# Reading the interface between a minibinder and a PH domain-containing protein

Our target, from a PH domain-containing protein of Xylariales: MNPKNAANPAPLLRVFTTLIRTHHITSRKKLQRVRKAAAQHAVPYVLVRSGGAPGIMYAEAADEASVADWVATVQSLRYKDFQCVQKPAVAQVDVKPIALPDPLASIDRGGGAGFEEVTSTTEFAARMQERGLTGWFKQGMGYG

Our starting design, a 64-residue minibinder: MMSAKQEYYFEEAMAYMKVYLELVGELSEEVIREVRRRLRRFSIPDLQYLIVRLIRIILAVLQQ

Modelled complex:
Amino acid sequence: MNPKNAANPAPLLRVFTTLIRTHHITSRKKLQRVRKAAAQHAVPYVLVRSGGAPGIMYAEAADEASVADWVATVQSLRYKDFQCVQKPAVAQVDVKPIALPDPLASIDRGGGAGFEEVTSTTEFAARMQERGLTGWFKQGMGYG
Amino acid sequence: MMSAKQEYYFEEAMAYMKVYLELVGELSEEVIREVRRRLRRFSIPDLQYLIVRLIRIILAVLQQ
């Protein structure tokens, strides 16, 4: 008998990610549509940098079609200077991630954020660093 | 009573949680029962978010 758990096969360990750059993200109506698109397309986490230039969006999901469909919907909202600077693909973890939150603590407090808005590129970069995506993020934004 | 879709994500989240608990040495029947009890209240979006977080945590642990 399998010593782990005879009822469950080993799960796949892939996350799909995308990065979008715009001129600004300031419309509350469009942001509500971005948030609704995440629910519609089964994208469980979106990060947005709003308020100033550049506008930046990040999304992650457990399958590629979810992320791709979300990008197509967001593109239809006609943000100025819209570019999908990192197309939906398996996450390119290219630096060591910072310590991740305890998932048991998340269960104790309820569900996760699902949609996060920050107003500075420093905060956005910190979220990318937590995920080990700093190199991928810099490449997409053209920093180096 | 969960829908078929919610049950699918519930069992998926449990599968990832068991992998994580095994890796950190905390897998037990008592812990599994408590996690299952709490996850039954999660919406489909919350289960999907937990799954992605668990994948990232498991991958981070495996990179050590």
């Amino acid at each position: 008998m399998n010593p782990k758990n005879a009822a469950n096969p080993a799960p796949l360990l892939r996350v799909f990610t995308t990065l979008i750059r715009t001129h600004h993200i300031t419309s509350r109506k469009k942001l509500q549509r971005v948030r609704k698109a995440a629910a519609q397309h089964a994208v469980p986490y979106v990060l947005v940098r709003s308020g100033g230039a550049p506008g930046i969006m990040y999304a992650e999901a457990a399958d590629e079609a979810s992320v791709a469909d979300w990008v197509a919907t967001v593109q239809s909202l006609r943000y100025k200077d819209f570019q999908c600077v990192q197309k939906p693909a398996v996450a390119q973890v290219d630096v060591k991630p910072i310590a991740l939150p305890d998932p048991l603590a998340s269960i104790d407090r309820g569900g996760g954020a699902g949609f996060e808005e920050v107003t500075s590129t420093t905060e956005f970069a910190a979220r990318m660093q937590e995920r080990g995506l700093t190199g991928w993020f810099k490449q997409g934004m053209g920093y180096g | 009573m969960m829908s078929a879709k919610q049950e699918y994500y519930f069992e998926e989240a449990m599968a990832y949680m068991k992998v994580y608990l095994e890796l950190v040495g905390e897998l037990s029947e008592e812990v599994i029962r408590e996690v299952r009890r709490r996850l039954r209240r999660f919406s489909i979006p919350d289960l999907q978010y937990l799954i992605v977080r668990l994948i990232r945590i498991i991958l981070a642990v495996l990179q050590q």

The site includes the target's loop from Pro11 to Val15, a patch around Pro44, Tyr45 and Glu60, a short helix bearing Pro103, Leu104 and Ile107, and Arg131 on another helix. The binder meets it mainly with the first and third of its three helices. All structures and binding effects here are computed, not measured, and may be mistaken.

Each variant is made from the incumbent, the best design so far, and judged against it. The starting design holds that place first.

## Helix 3 and the neighboring helix 1

The binder's Arg56 rests against the target's Arg131, although both are positively charged. Which way does affinity move with R56N? Sharply downward, in the prediction. No reliable bound arrangement emerges, so there are no new contacts to inspect. Asparagine removes the like charge, but the reach of arginine may matter more than any repulsion.

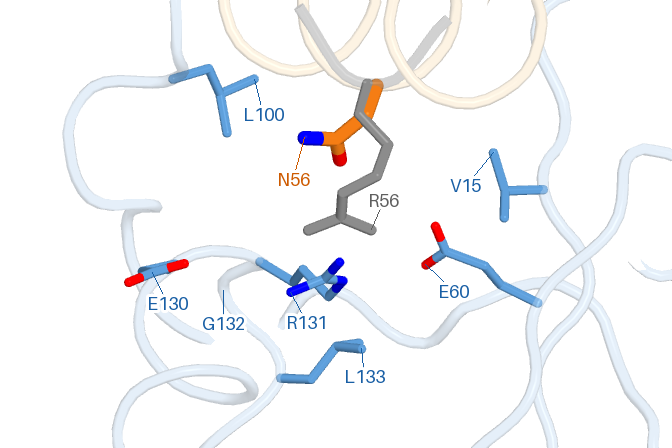
R56N laid onto the earlier design's pose, with the old side chain gray, the new one orange and target residues, including Glu60 and Arg131, blue. Dashes in these pictures mark polar contacts in a single prediction; the text counts only contacts that most of the models share.

On binder helix 1, Tyr20 lies against the target's Pro103, while Leu21 has no steady partner. Is Y20S+L21F a good idea or a bad one for binding? A bad one; predicted binding drops. Ser20 still touches Pro103, and Phe21 reaches target Pro103 and Leu104. Other contacts form at target Ser106 and Ile107, but the binder's Leu54 and Ile57 leave Pro103, perhaps an unfavorable exchange.

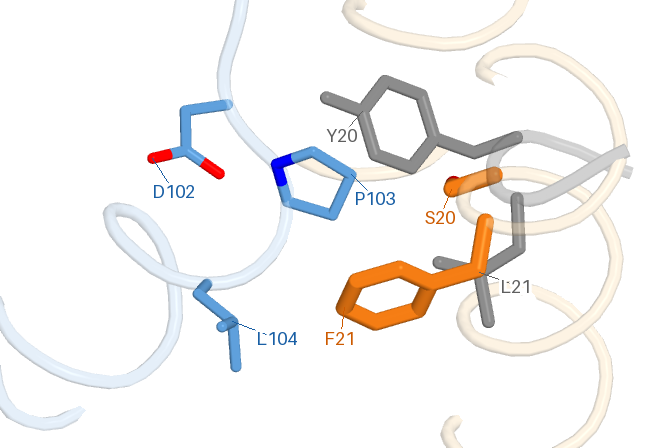
Y20S+L21F beside target Asp102, Pro103 and Leu104.

The binder's Glu26 sits in a loop with no lasting target contact, and its Leu59 meets target Leu13. Is E26D+L59M harmful or helpful to the complex? Harmful, as modelled. Met59 keeps the Leu13 contact, and binder Arg56 even gains a salt bridge to target Glu60, so the contacts do not explain the decline.

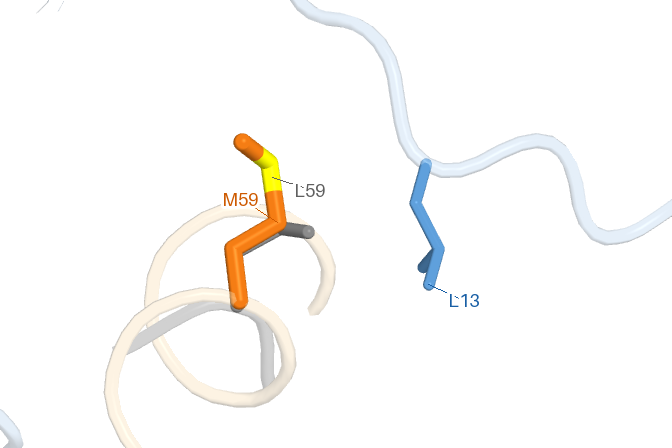
L59M next to target Leu13.

Now pair that loop replacement with one at binder Arg56, the neighbor of target Arg131. How does E26D+R56S compare with the incumbent? It is predicted to fall far short, with no dependable placement on the target. The previous variant kept its placement while carrying Asp26, which makes the short Ser56 the likelier cause.

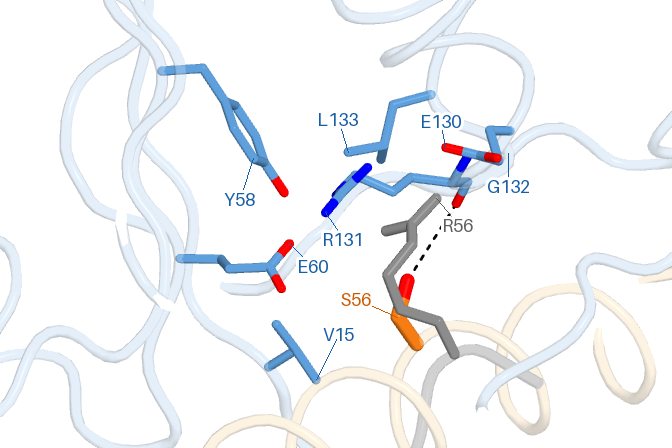
R56S among target Val15, Tyr58, Glu60 and Arg131.

The binder's Val52 nestles among target Val15, Pro44, Glu60, Ala61 and Ala62, one turn from where its Arg56 meets target Arg131. Would skipping V52Y+R56S mean missing a better binder? No; computed binding declines steeply, and the complex becomes uncertain. Tyrosine may overfill the valine's space, but Ser56 is already suspect, so we cannot assign the loss.

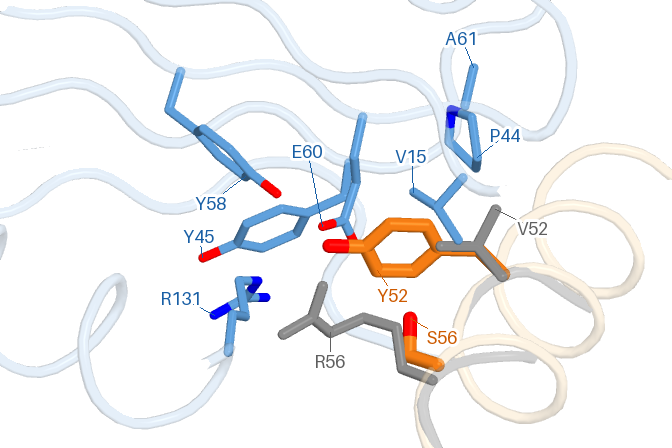
V52Y+R56S laid onto the earlier design's pose, near target Val15, Pro44, Glu60 and Arg131.

Suppose a ring replaces binder Arg56 beside target Arg131. Is R56H predicted to bind more strongly? No, it appears to bind more weakly. His56 touches target Val15, Arg131 and Leu133 and hydrogen-bonds to Glu60. The loss is smaller than with asparagine or the serine variants, suggesting that a larger side chain able to reach Glu60 preserves part of arginine's role.

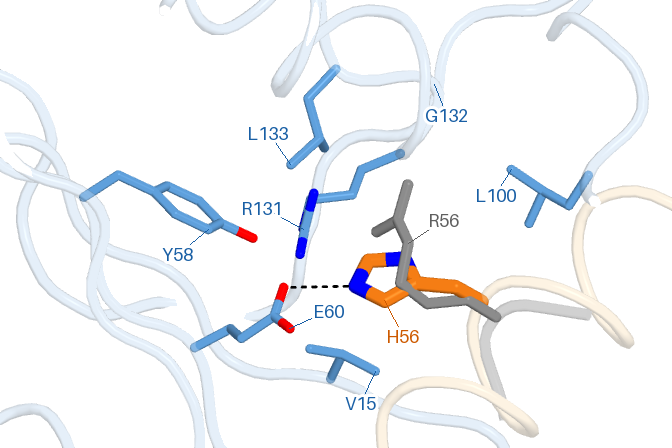
R56H with target Val15, Glu60, Arg131 and Leu133.

## The target's loop around Leu13

The binder's Tyr16 covers target Pro11, Leu12 and Leu13 and hydrogen-bonds to the Leu12 backbone. Its Ile57 touches target Leu100 and Pro103. Where does affinity go with Y16L+I57V? Nowhere much; the prediction stays put, and so does the incumbent. Leu16 only grazes Leu13, and Val57 keeps just Pro103. A salt bridge from binder Arg56 to target Glu60 appears and might offset those losses.

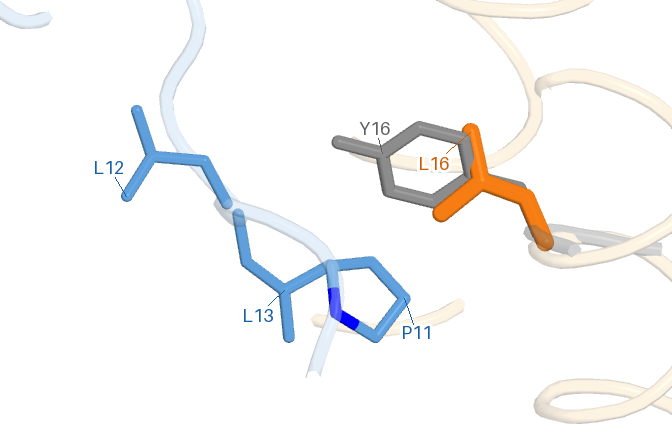
Y16L beside target Pro11, Leu12 and Leu13.

On binder helix 3, Ile55 fits against target Leu13, Arg14 and Val15. Is I55Y a good or a bad idea? A bad one: expected binding falls a long way, and no clear binding position remains. The long aromatic side chain probably cannot fit where the helix presses against this loop.

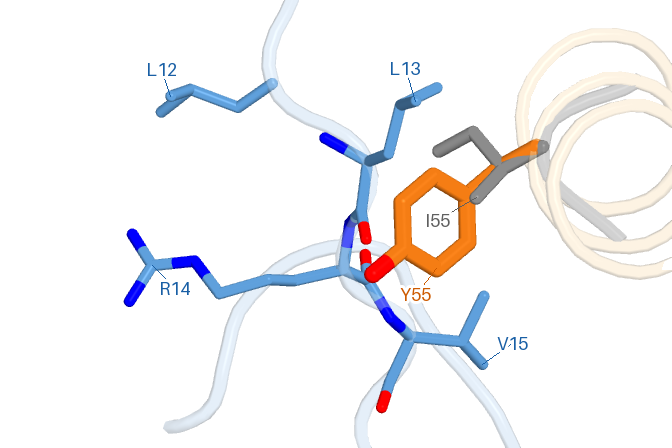
I55Y laid onto the earlier design's pose, alongside target Leu12 through Val15.

Binder Ile55 lies along that loop and shares target Leu13 with binder Leu59. Does I55L+L59V help or harm the complex? It does severe harm in the calculation, leaving no trustworthy arrangement. Both side chains remain hydrophobic, so shape and branching seem to matter here, though we cannot tell which replacement costs more.

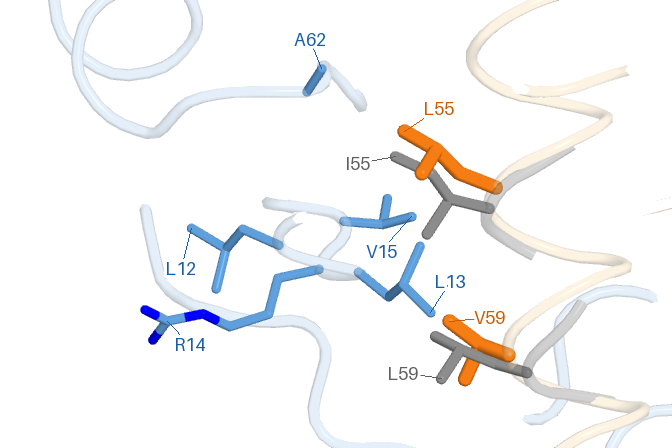
I55L+L59V near target Leu13, Arg14, Val15 and Ala62.

## The flanks of the site

The binder's Lys18 has no steady partner, while Phe42, in the loop before helix 3, leans on target Ile107. How does K18I+F42E measure up to the incumbent? It probably underperforms by a wide margin, and its modelled position is unreliable. Putting a charge where a ring met a hydrophobic side chain is a plausible cause, but F42E is never tested alone.

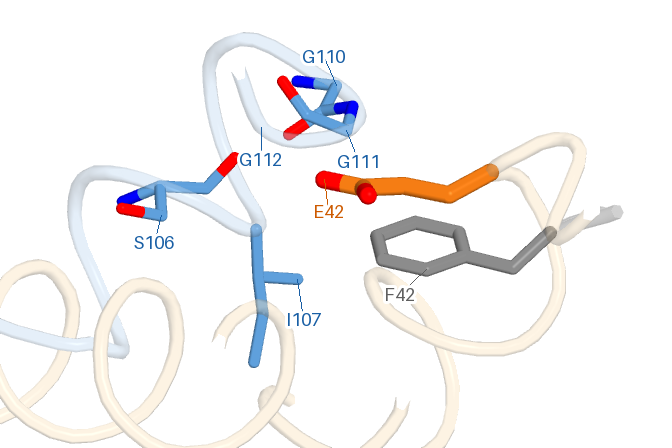
F42E laid onto the earlier design's pose, near target Ser106, Ile107 and Gly112.

Toward the far end of helix 3, binder Leu59 contacts target Leu13. Would we overlook a better binder by dropping L59F? No; its predicted binding is much weaker. Phe59 hardly meets Leu13, and new contacts elsewhere, with target Leu104, Glu60 and Lys96, do not compensate. Together with the methionine and valine variants, this suggests a preference for leucine's particular shape.

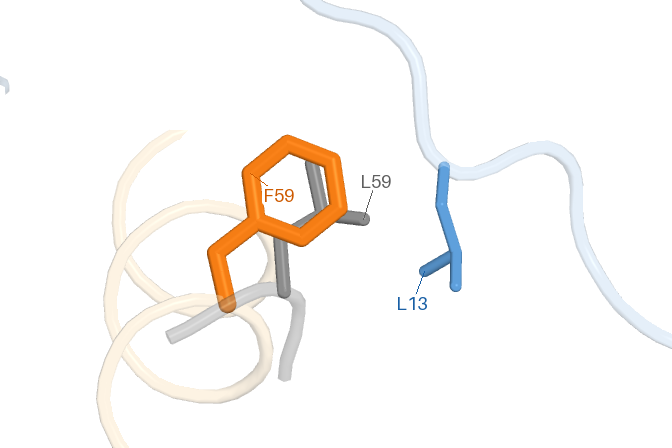
L59F beside target Leu13.

The binder's Met17, on helix 1, touches target Pro103, and its Arg53, on helix 3, just brushes target Pro101 and Ser106. Is M17Y+R53V predicted to bind more strongly? Yes, it appears to, and it becomes the incumbent. Tyr17 spans target Pro103 and Leu104, while Val53 only skims Ser106. Binder Tyr49 gains a hydrogen bond to target Arg131, binder Arg56 a salt bridge to target Glu60, and binder Ile57 a contact with target Pro101, although Val52 leaves target Pro44. The ring may cover the hydrophobic patch better, and removing an arginine may let helix 3 settle, but the two effects are not separated.

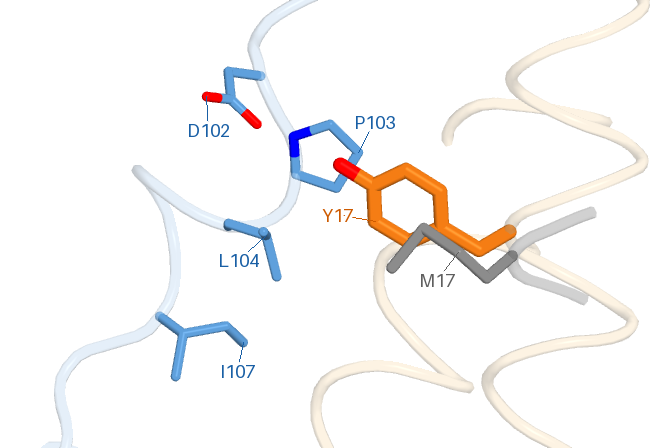
M17Y with target Asp102, Pro103, Leu104 and Ile107.

Earlier on binder helix 1, Glu12 makes no lasting contact with the target. In which direction does E12R move affinity? Upward, by prediction, so it joins M17Y+R53V in the incumbent. Arg12 forms a salt bridge with target Asp63 and a hydrogen bond to the backbone of target Ala62. A long, positive side chain likely suits this acidic edge, where glutamate offers only a like charge.

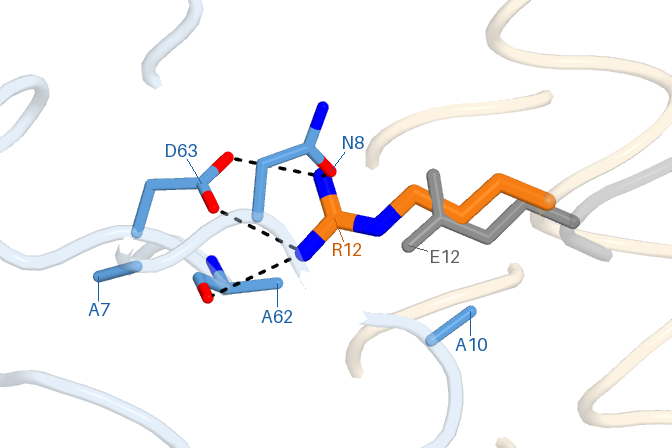
E12R near target Ala10, Ala62 and Asp63.

Binder Tyr16 still lies over target Pro11 to Leu13, hydrogen-bonded to the Leu12 backbone. Is removing its hydroxyl with Y16F a good idea or a bad one? A bad one; modelled binding drops. Phe16 keeps Leu12 and Leu13 but loses Pro11 and the hydrogen bond. Yet Y16L+I57V loses these too without an evident penalty, so their value may depend on the surrounding sequence.

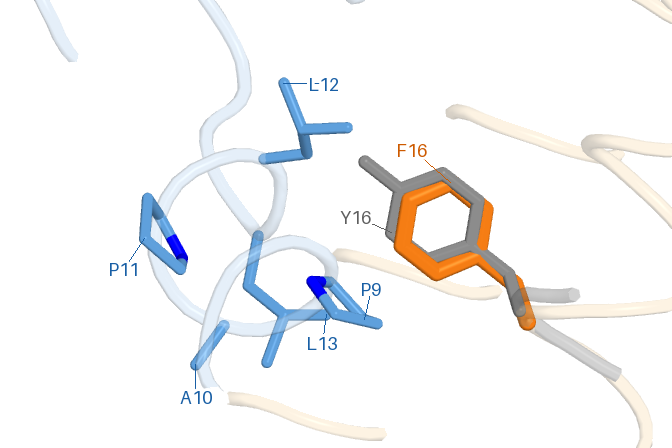
Y16F alongside target Pro9 through Leu13.

## Around the target's Arg131 and short helix

The binder's Arg56 now pairs with target Glu60 while lying against Arg131, and its Gln63 lightly touches target Lys96. Is R56E+Q63N helpful or harmful? Very harmful, as computed, with no convincing complex. Glutamate might attract Arg131, but it would also face the negative Glu60. Given the other replacements at position 56, losing arginine is the likelier cause, although Asn63 may contribute.

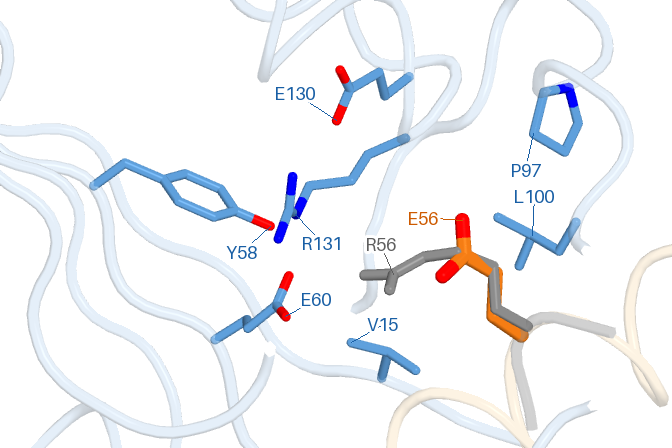
R56E laid onto the earlier design's pose, among target Val15, Glu60, Glu130 and Arg131.

Early in binder helix 3, Asp46 touches target Ile107. Binder Tyr49 contacts target Pro44, Tyr45, Ile107, Gly112 and Ala113 and hydrogen-bonds to Arg131. How does D46Q+Y49R fare against the incumbent? It is predicted roughly to match it, and is not carried forward. Gln46 keeps Ile107, and Arg49 keeps Pro44, Tyr45 and Ile107 while bringing a like charge near Arg131. Binder Arg38 loses its salt bridge to target Asp108. The long stem of Arg49 may stand in for much of the ring.

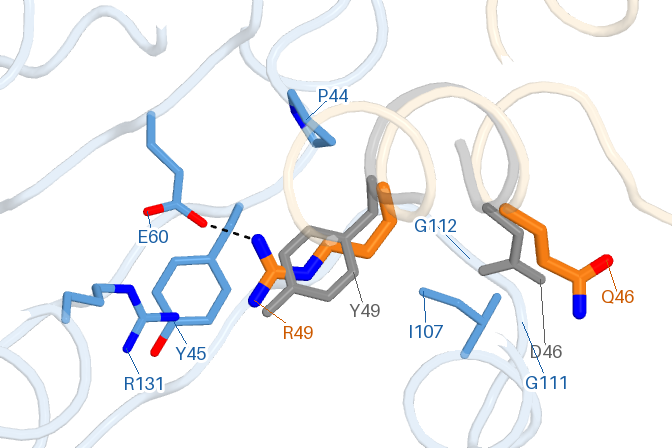
D46Q+Y49R with target Pro44, Tyr45, Ile107 and Arg131.

Binder Arg12 engages target Ala62 and Asp63, and binder Tyr17 covers target Pro103 and Leu104. Would leaving out R12E+Y17M, which restores both starting residues, cost us a better binder? No; expected binding declines. Glu12 has no steady partner, Met17 touches only Leu104, and the binder's Phe42 and Leu50 lose that same leucine. This agrees with the benefit of Arg12 seen alone, but does not isolate the share of Tyr17.

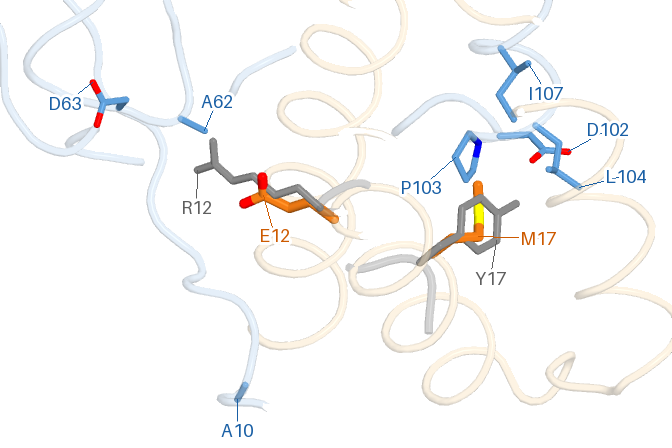
R12E+Y17M near target Ala62, Asp63, Pro103 and Leu104.

Return to binder Asp46, resting against target Ile107. Is the longer side chain of D46E predicted to strengthen binding? No, it appears comparable, and the incumbent stays. Glu46 makes no steady target contact, which suggests that the original touch contributes little.

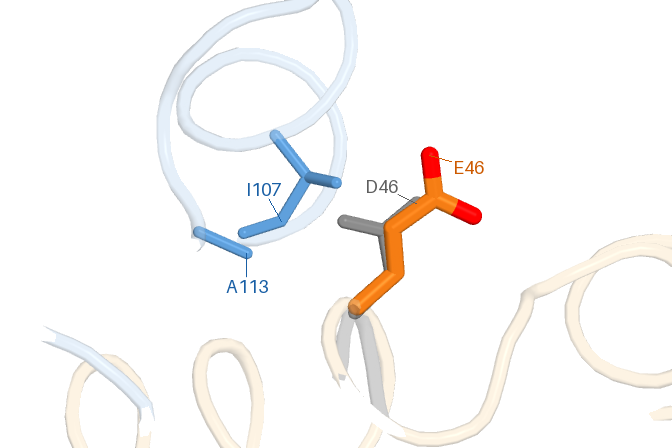
D46E beside target Ile107 and Ala113.

On binder helix 2, Arg38 lies against target Leu104 and forms a salt bridge with target Asp108. Which way does affinity move with R38K? Neither way, in the prediction, so arginine is retained. Lys38 only grazes Leu104 and lacks the bridge, and binder Tyr49 loses target Gly112 and Ala113. As with D46Q+Y49R, these contacts seem dispensable.

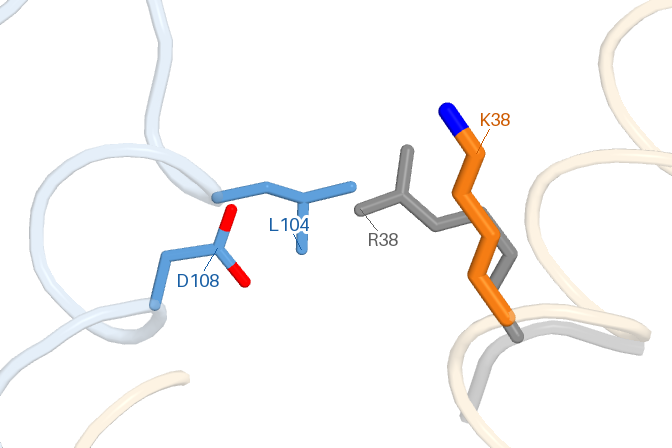
R38K with target Leu104 and Asp108.

## The whole interface

The best design carries E12R+M17Y+R53V. It is predicted to bind far better than the starting design, and its interface is modelled with confidence.

Its sequence: MMSAKQEYYFERAMAYYKVYLELVGELSEEVIREVRRRLRRFSIPDLQYLIVVLIRIILAVLQQ

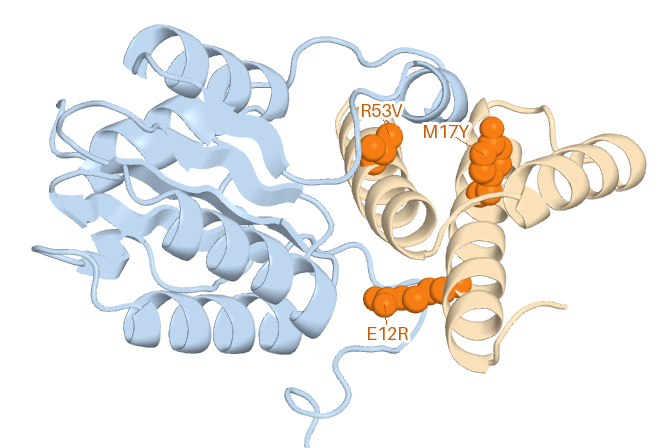
The final complex, with the target pale blue, the binder pale orange and the side chains of E12R+M17Y+R53V as orange spheres.

So what does this target want? The predictions favor closely fitted aliphatic side chains along binder helix 3: Val52 among target Val15, Ala61 and Ala62, and Ile55 and Leu59 against the target's Leu13 loop. At binder position 56 they favor arginine, which can reach target Glu60 despite the nearby Arg131.

On the flanks, they favor a positive Arg12 on the binder facing target Asp63, and tyrosine over phenylalanine at binder position 16, although leucine is tolerated there in one paired variant. They also favor hydrophobic cover for target Pro103, Leu104 and Ile107, supplied here by binder residues including Tyr17, Tyr20, Phe42 and Leu50, whose individual worth remains untested. Binder positions 38, 46 and 49 accept the replacements tried.

The predictions argue against aromatic rings at binder positions 55 and 59, against assuming that one aliphatic residue can replace another there, and against shorter or acidic side chains at 56. On the weaker evidence of paired replacements, they also discourage a bulky ring at 52 and a negative charge at 42.